Q: The target is a STAS/SEC14 domain-containing protein from Corallincola, possibly a single domain of it: MREHGEFSLTRQGRLLRFRVKGALNLQTVQHSFDAFKQLVAQLGGQTWCCVSDIREWELFTPECLVLAQEINLWCHANGLTHEAVIVSHALMESISKKARPEEHLVATRYFTNEFDANAWLAEANCACSDQTECCAVGG

The starting binder is a nanobody: QVQLQESGGGLVQPGGSLRLSCAASGSVSSINRMGWYRQPPGKQREWVATITSKGRTYYADSVKGRFAISRDNAKNTVYLQMNDLKPEDTAVYYCNAVTDRSASWGQGTQVTVSS

A model of the two together, with the target as the first chain:
């Protein structure tokens, strides 16, 4: 029995929240890419931040890893500045770094819980609420 | 905090060249990457080029082969050499720097490519 995995992606202001569960196949990774494109288009060229919760992520195939690296480059090209990655353990952090071959392209930090991730992103001016552009001075 | 100042914009004929500069000051040791975005008239801001703290460079497809980004670490300055300029390159060019705690933008410099 083959698992396809799941993702969810939501946007509130300039902050995107991405959650992954299970073992993703290539089609599911591609669908996540399409979802990012749709939500980022709503930003009108503004920069944005992301919380990526991968605590329930299980496994990438090599093909999925290559596509994930492409998505990472695309996100940078399309305004991603800060990413908080929530992991369940240190091994997952190491695996996640393979999808991000240039750690300095996007400011990325790893956390074990959502509270600390949100706190860091608020410090980086990423926790803008609806109706305000408190983080988008000049951009 | 990081402050950015762009310079080098101007009016140039199609096929010409310009070199943009972006001087960074303040907390410059914390910069993960610097880059250039541009906003064409009536359009959304779009990414142009990026240079990382490790010196790796990335380019948008529309400028690849014509533009070159480089960095002078001693001066904390990033350059964008723009060659074979086209009317489509007309835009306000913005320098950007990202640290762990911020994303900083310059005020922009106008580049106009017109005969």
């Amino acid at each position: 029995m083959r698992e396809h995995g799941e993702f969810s992606l939501t946007r509130q202001g300039r902050l995107l929240r991405f959650r992954v569960k299970g073992a993703l196949n290539l089609q599911t990774v591609q669908h996540s890419f399409d979802a990012f494109k749709q939500l980022v288009a709503q930003l009108g060229g503004q920069t944005w931040c992301c919380v990526s919760d991968i605590r329930e992520w299980e496994l990438f195939t090599p093909e999925c890893l290559v596509l994930a690296q492409e998505i990472n480059l695309w996100c940078h090209a399309n305004g991603l500045t800060h990413e908080a990655v929530i992991v369940s353990h240190a091994l997952m952090e190491s695996i996640s770094k393979k999808a991000r071959p240039e750690e300095h392209l996007v400011a990325t930090r790893y956390f074990t819980n959502e509270f600390d991730a949100n706190a860091w992103l608020a410090e980086a001016n990423c926790a803008c609420s609806d109706q305000t552009e408190c983080c988008a001075v000049g951009g | 905090q990081v402050q950015l100042q762009e310079s080098g914009g101007g009016l140039v004929q199609p096929g010409g060249s310009l070199r943009l500069s972006c001087a960074a000051s303040g907390s410059v040791s914390s910069i993960n990457r610097m880059g250039w975005y541009r906003q064409p008239p009536g359009k959304q801001r779009e990414w142009v080029a990026t240079i990382t703290s490790k010196g790796r460079t990335y380019y948008a497809d529309s400028v690849k082969g014509r533009f070159a980004i480089s960095r002078d670490n001693a001066k904390n300055t990033v350059y964008l050499q723009m060659n074979d300029l086209k009317p489509e390159d007309t835009a306000v060019y913005y320098c950007n720097a990202v640290t762990d705690r911020s994303a900083s933008w310059g005020q922009g410099t106008q580049v106009t490519v017109s005969s």

How does it sit on the target?

A: The structures and binding effects described here are computed, not measured. Numbering runs sequentially along each chain, without an antibody scheme. CDR1 and CDR2 cover target His76 and the loop from Glu102 to Leu105. CDR3 makes backbone hydrogen bonds with target His82 and salt bridges with target Arg109 and Glu123. The binder's framework contributes too, with Trp47 resting on target His76 and Ala77. Each design edits the best one so far, called the template.

Q: The first design combines K54H and D100E. Binder Lys54 grazes target His104, while Asp100 bonds with target His82 and Arg109. Is it predicted to strengthen or weaken binding?

A: To strengthen it, and this becomes the template. His54 packs against and hydrogen-bonds to target His104. Glu100 keeps the salt bridge, and its backbone hydrogen bond switches from target His82 to Trp120. Either edit could be responsible.

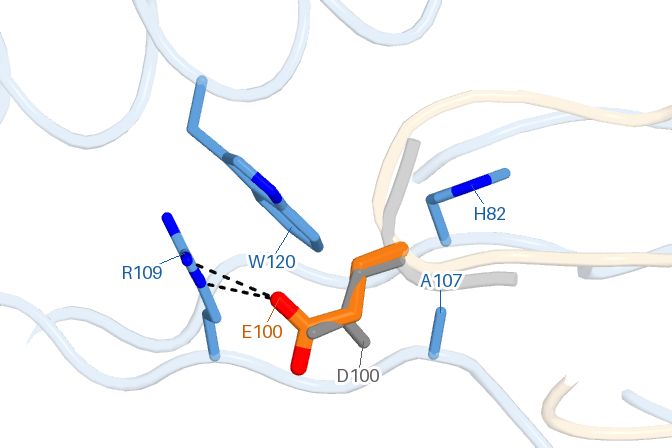
D100E near target His82, Arg109 and Trp120, with the old side chain gray, the new one orange and target residues blue. Throughout, dashed lines are the polar contacts of just the one model drawn; a bond that most other predictions lack is treated as absent in the text.

Q: Binder Ser53 lightly contacts target His104. Which direction does predicted binding move with S53I?

A: Downward, so Ser53 stays. Isoleucine does pack against target His104, so the contacts alone don't explain the loss.

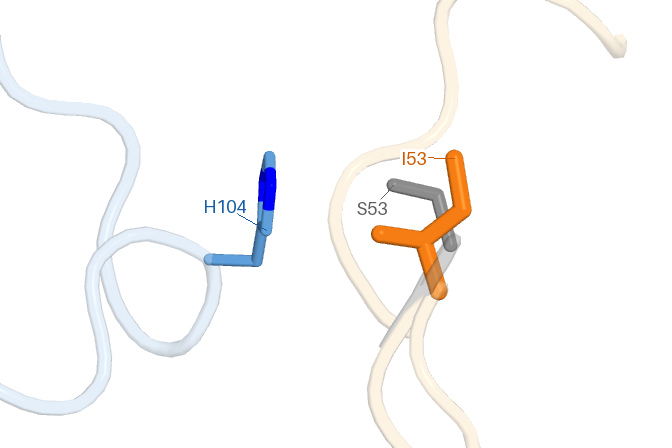
S53I beside target His104.

Q: Binder Asn32 lies against target His104, and Thr50 packs and hydrogen-bonds with target His76. Is N32L with T50S expected to enhance or reduce affinity?

A: It is expected to enhance it, and both edits enter the template. Leu32 reaches target Ala107 as well as His104, and Ser50 keeps the hydrogen bond, though binder Arg33 loses its bond to the target's Leu105 backbone. Added hydrophobic contact may help, but neither edit is tested alone.

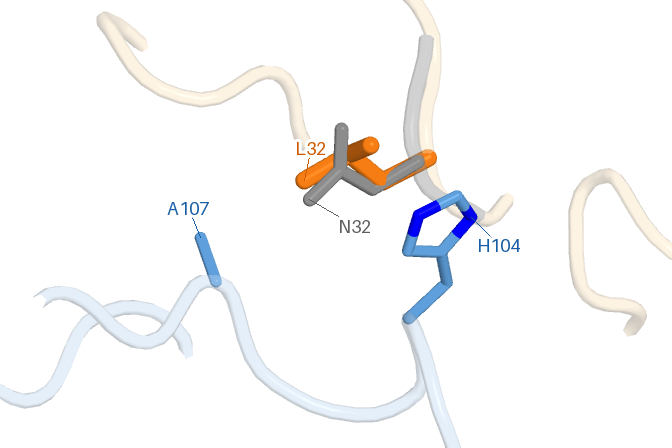
N32L beside target His104 and Ala107.

Q: Binder Val98 rests on target Thr81, and Ser102 skims target His82 and Ala124. Is modelled binding lower or higher after V98K with S102N?

A: Much lower, and the template stands. The binder can't be placed reliably, so there are no new contacts to read. A long, charged lysine may fit poorly in valine's place, though Asn102 could also be at fault.

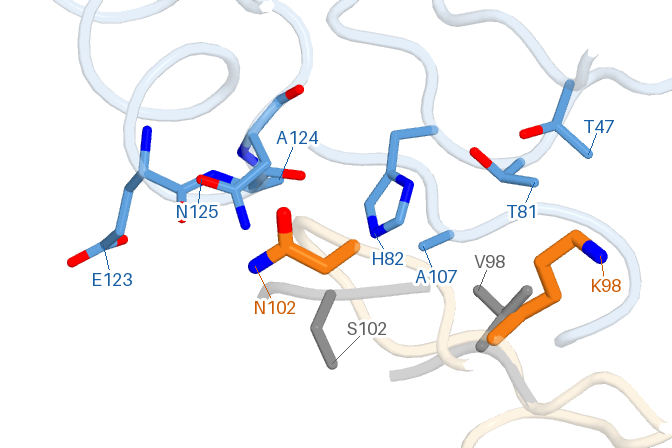
V98K and S102N laid onto the template's pose, near target Thr81, His82 and Ala124.

Q: Binder Arg56 forms a salt bridge with target Glu102. Binder Tyr58 hydrogen-bonds to that glutamate and packs against it and target Leu105. What is predicted for complex formation with R56P and Y58Q?

A: It is strongly disfavoured, with no dependable binding pose, and neither edit is kept. Losing both the charge and the ring plausibly loosens the hold on this target loop, and proline may distort CDR2.

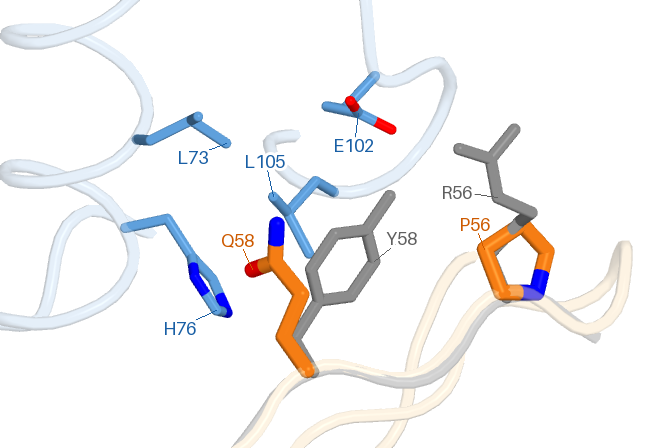
R56P and Y58Q laid onto the template's pose, near target Glu102 and Leu105.

Q: Binder Arg33 packs and hydrogen-bonds with target His76. Binder Glu100 pairs with target Arg109 and has backbone bonds to target His82 and Trp120. Should R33S with E100Q be avoided?

A: Yes, predicted binding drops sharply. Ser33 bonds to the target's His104 backbone instead. Gln100 still contacts target Arg109 and Trp120, but being neutral it forms no salt bridge. Losses at either position could matter.

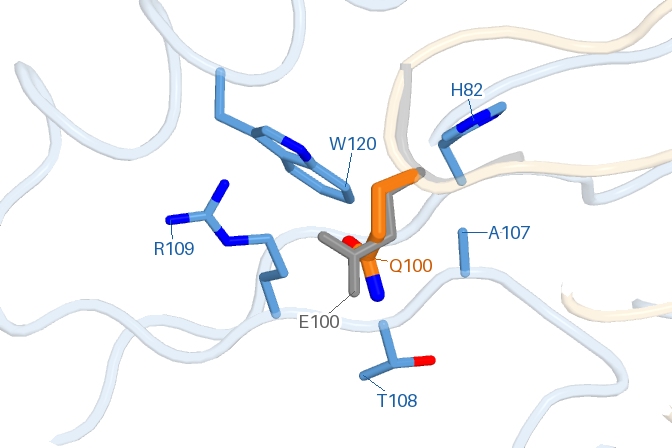
E100Q near target His82, Arg109 and Trp120.

Q: Binder Ser50 hydrogen-bonds to target His76. Is S50Q predicted to strengthen or weaken binding?

A: To weaken it greatly, leaving the pose uncertain, so Ser50 stays. Serine and threonine both fit here, which suggests that glutamine is too long for the space beside this target helix.

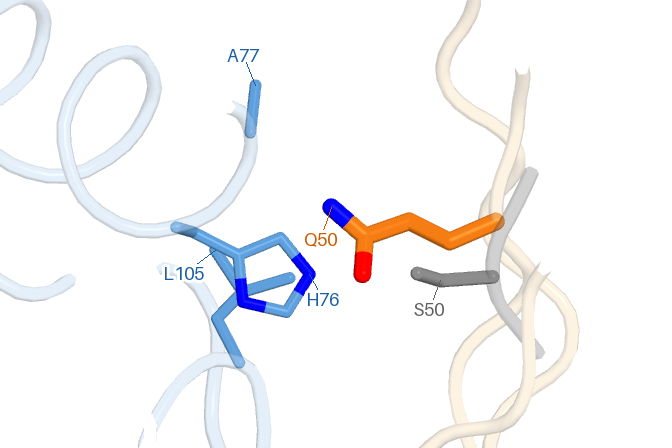
S50Q near target His76, Ala77 and Leu105.

Q: Binder Ala103 only brushes target Thr81 and His82. Which way does predicted binding move with A103N?

A: Upward, and the edit joins the template. Asn103 hydrogen-bonds to target Thr47, and binder Arg33 regains its bond to the target's Leu105 backbone. The amide probably helps by engaging a polar partner that alanine's methyl cannot.

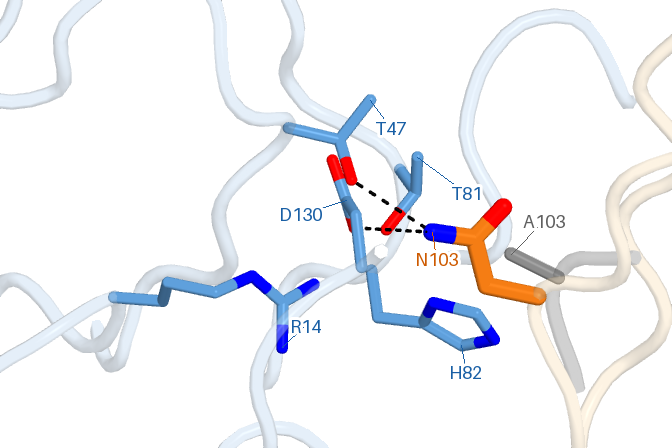
A103N near target Thr47, Thr81 and His82.

Q: Binder Leu32 sits against target His104 and Ala107, while Ser102 hardly meets target His82 and Ala124. Is L32N with S102Y expected to enhance or reduce affinity?

A: It is expected to reduce it greatly, so both are dropped. Asn32 keeps only target His104, and Tyr102 just grazes target His82. Lost hydrophobic packing, an awkwardly bulky tyrosine or both may be the cause.

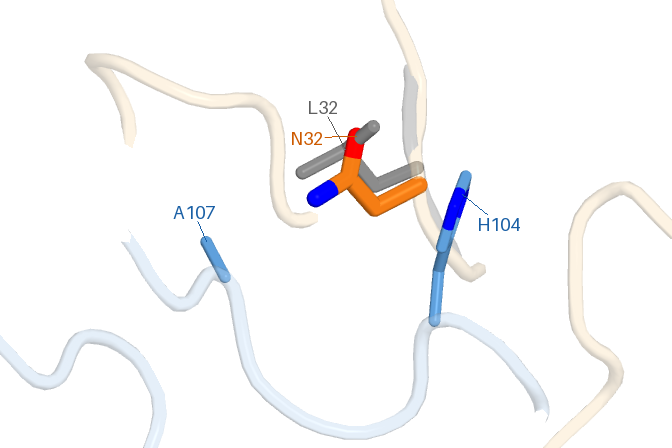
L32N beside target His104 and Ala107.

Q: Binder Thr52 lies on target His104 and Leu105, and Glu100 holds target Arg109 and Trp120. Is computed binding lower or higher after T52V with E100G?

A: Far lower, with no trustworthy pose, and the template is unchanged. Glycine removes the salt-bridging side chain and may make CDR3 floppier, while valine removes a hydroxyl. Their effects can't be separated.

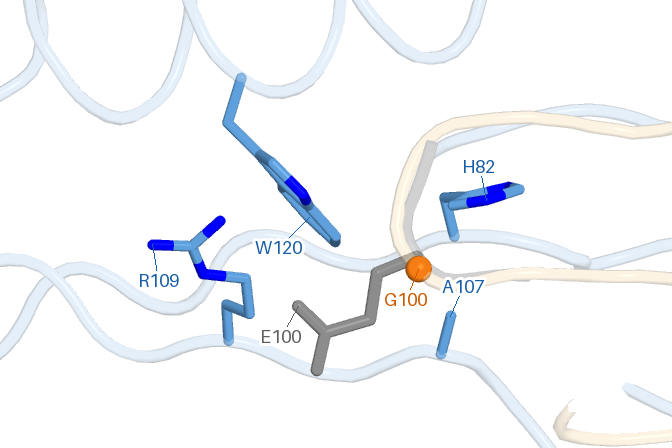
E100G laid onto the template's pose, near target Arg109 and Trp120.

Q: Binder Leu32 touches target His104 and Ala107, and Tyr58 engages target Glu102 and Leu105. How are L32M and Y58D together predicted to affect complex formation?

A: They strongly disfavour it and are not kept. Met32 preserves leucine's contacts, and binder Glu100 gains a backbone bond to target His82, but Asp58 loses target Glu102 and scarcely reaches Leu105. Swapping a ring for a negative charge near a glutamate seems the likelier problem, though it isn't isolated.

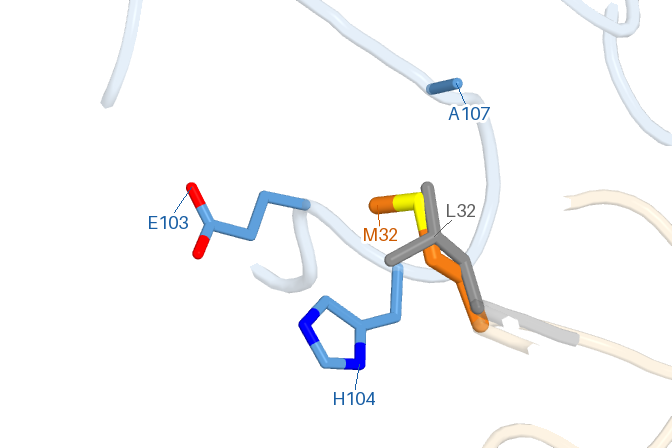
L32M near target Glu103, His104 and Ala107.

Q: Binder His54 now leans on target Glu103 and His104. Should the reversal H54K be avoided?

A: Not necessarily; it is predicted to be about neutral, and the template keeps His54. Lys54 makes only glancing contact with both, and binder Arg33 stops packing against target Leu105. This hints that D100E mattered more in the first design, although the background has since changed.

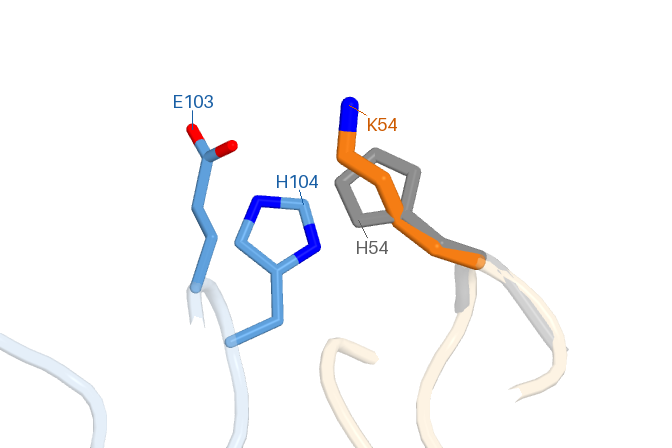
H54K beside target Glu103 and His104.

Q: Binder Arg33 hydrogen-bonds to target His76 and the Leu105 backbone, and packs against that leucine. Is R33L predicted to strengthen or weaken binding?

A: To weaken it, so Arg33 remains. Leu33 keeps the packing but makes neither hydrogen bond, suggesting that arginine's polar tip matters.

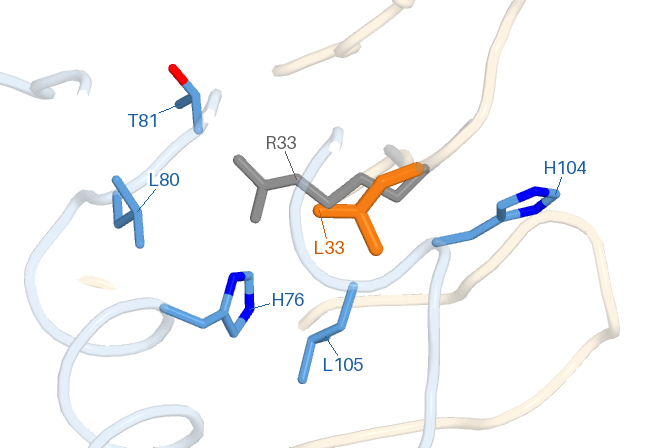
R33L near target His76 and Leu105.

Q: Binder Ser102 sits loosely by target His82 and Ala124, and Asn103 bonds to target Thr47. Where does predicted binding go with S102H and N103D?

A: Downward, and neither is carried forward. His102 makes only faint contacts. Asp103 keeps the Thr47 bond and adds a salt bridge to target Arg14 and packing with target Thr81, while binder Thr52 and Arg56 gain contacts with target Glu102. Binder Glu100 loses its backbone bond to target Trp120, but the contacts don't clearly explain the decline.

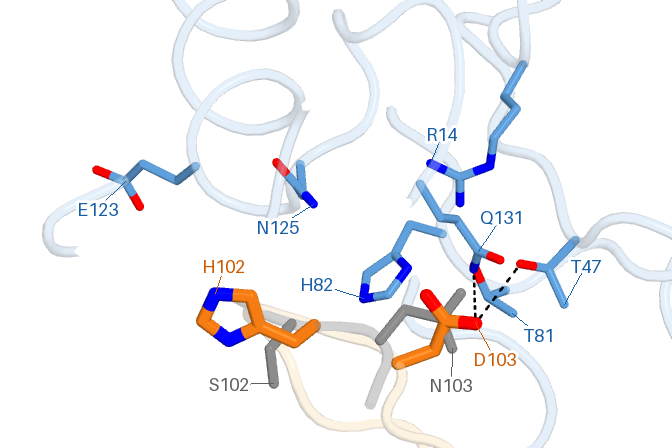
S102H and N103D near target Arg14, Thr47, Thr81 and His82.

Q: Binder Arg33 links target His76 and Leu105, and Tyr58 hydrogen-bonds to target Glu102 while packing against it and Leu105. Is R33G with Y58F expected to enhance or reduce affinity?

A: A large reduction is expected, with no reliable placement, so the template holds. Glycine removes the whole arginine side chain, and phenylalanine lacks tyrosine's hydroxyl, so hydrogen bonds are probably lost at both sites.

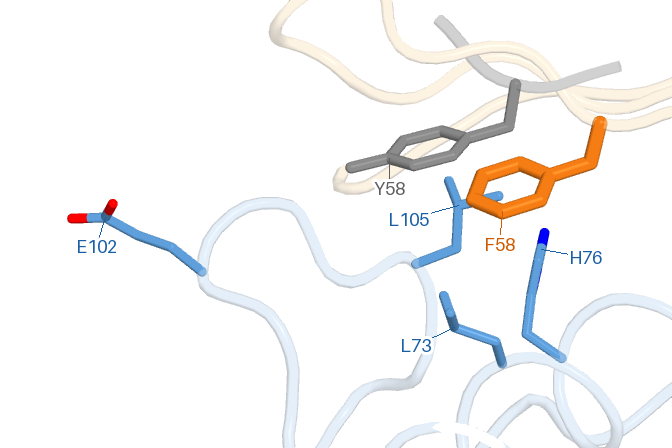
Y58F near target Leu73, Glu102 and Leu105.

Q: With binder Arg33 still bonded to target His76 and Leu105, and Thr99 making a backbone bond to target His82, is modelled binding lower or higher after R33Y with T99S?

A: Much lower, and neither is kept. Tyr33 packs against both of arginine's partners and retains the Leu105 bond, but not the His76 one. Ser99 keeps its bond. Elsewhere, binder Glu100 gains a backbone bond to target His82, and Ser53 loses its bond to target His104. The missing bonds may contribute, as may threonine's lost methyl.

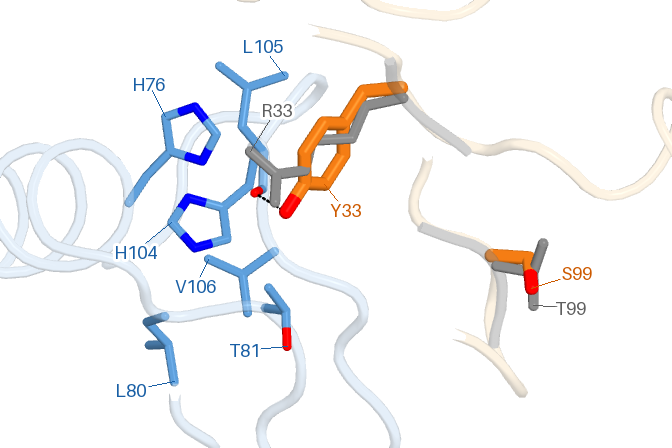
R33Y and T99S, with target His76, His104 and Leu105.

Q: Which design is best overall?

A: The one carrying N32L, T50S, K54H, D100E and A103N. It has a confidently modelled interface and is predicted to bind far better than the start: QVQLQESGGGLVQPGGSLRLSCAASGSVSSILRMGWYRQPPGKQREWVASITSHGRTYYADSVKGRFAISRDNAKNTVYLQMNDLKPEDTAVYYCNAVTERSNSWGQGTQVTVSS

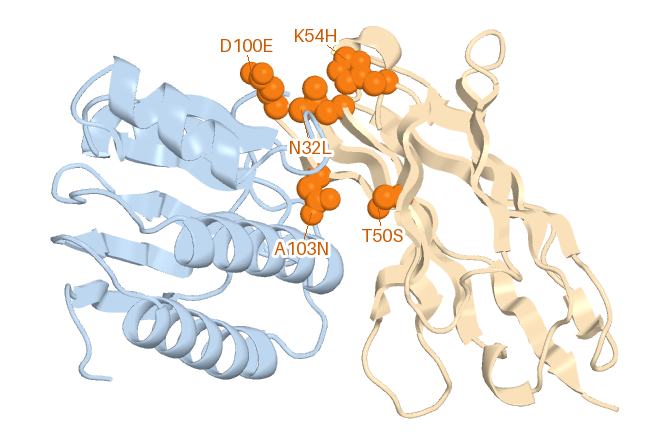
The final complex, with the target pale blue, the binder pale orange and side chains that differ from the start as orange spheres.

Q: What does this target want from a binder?

A: Single edits give the clearest guidance. The predictions favour arginine at binder position 33 to hydrogen-bond with target His76 and Leu105, a small hydroxyl side chain at 50 beside target His76, serine over isoleucine at 53, and asparagine at 103 to reach target Thr47. Position 54 accepts histidine or lysine.

Paired edits suggest, less firmly, leucine at binder position 32 against target His104 and Ala107, glutamate at 100 opposite target Arg109, and Arg56 and Tyr58 around target Glu102. The best design also retains binder Thr52, Val98, Thr99 and a small Ser102, along with untested contacts such as binder Trp47 on the target's His76 helix and binder Arg101 with target Glu123.

The predictions argue against lengthening binder residue 50, replacing Arg33, or stripping the charge from 100 or the ring from 58. They also caution against judging by added contacts alone, since a design can gain a salt bridge and still fare worse.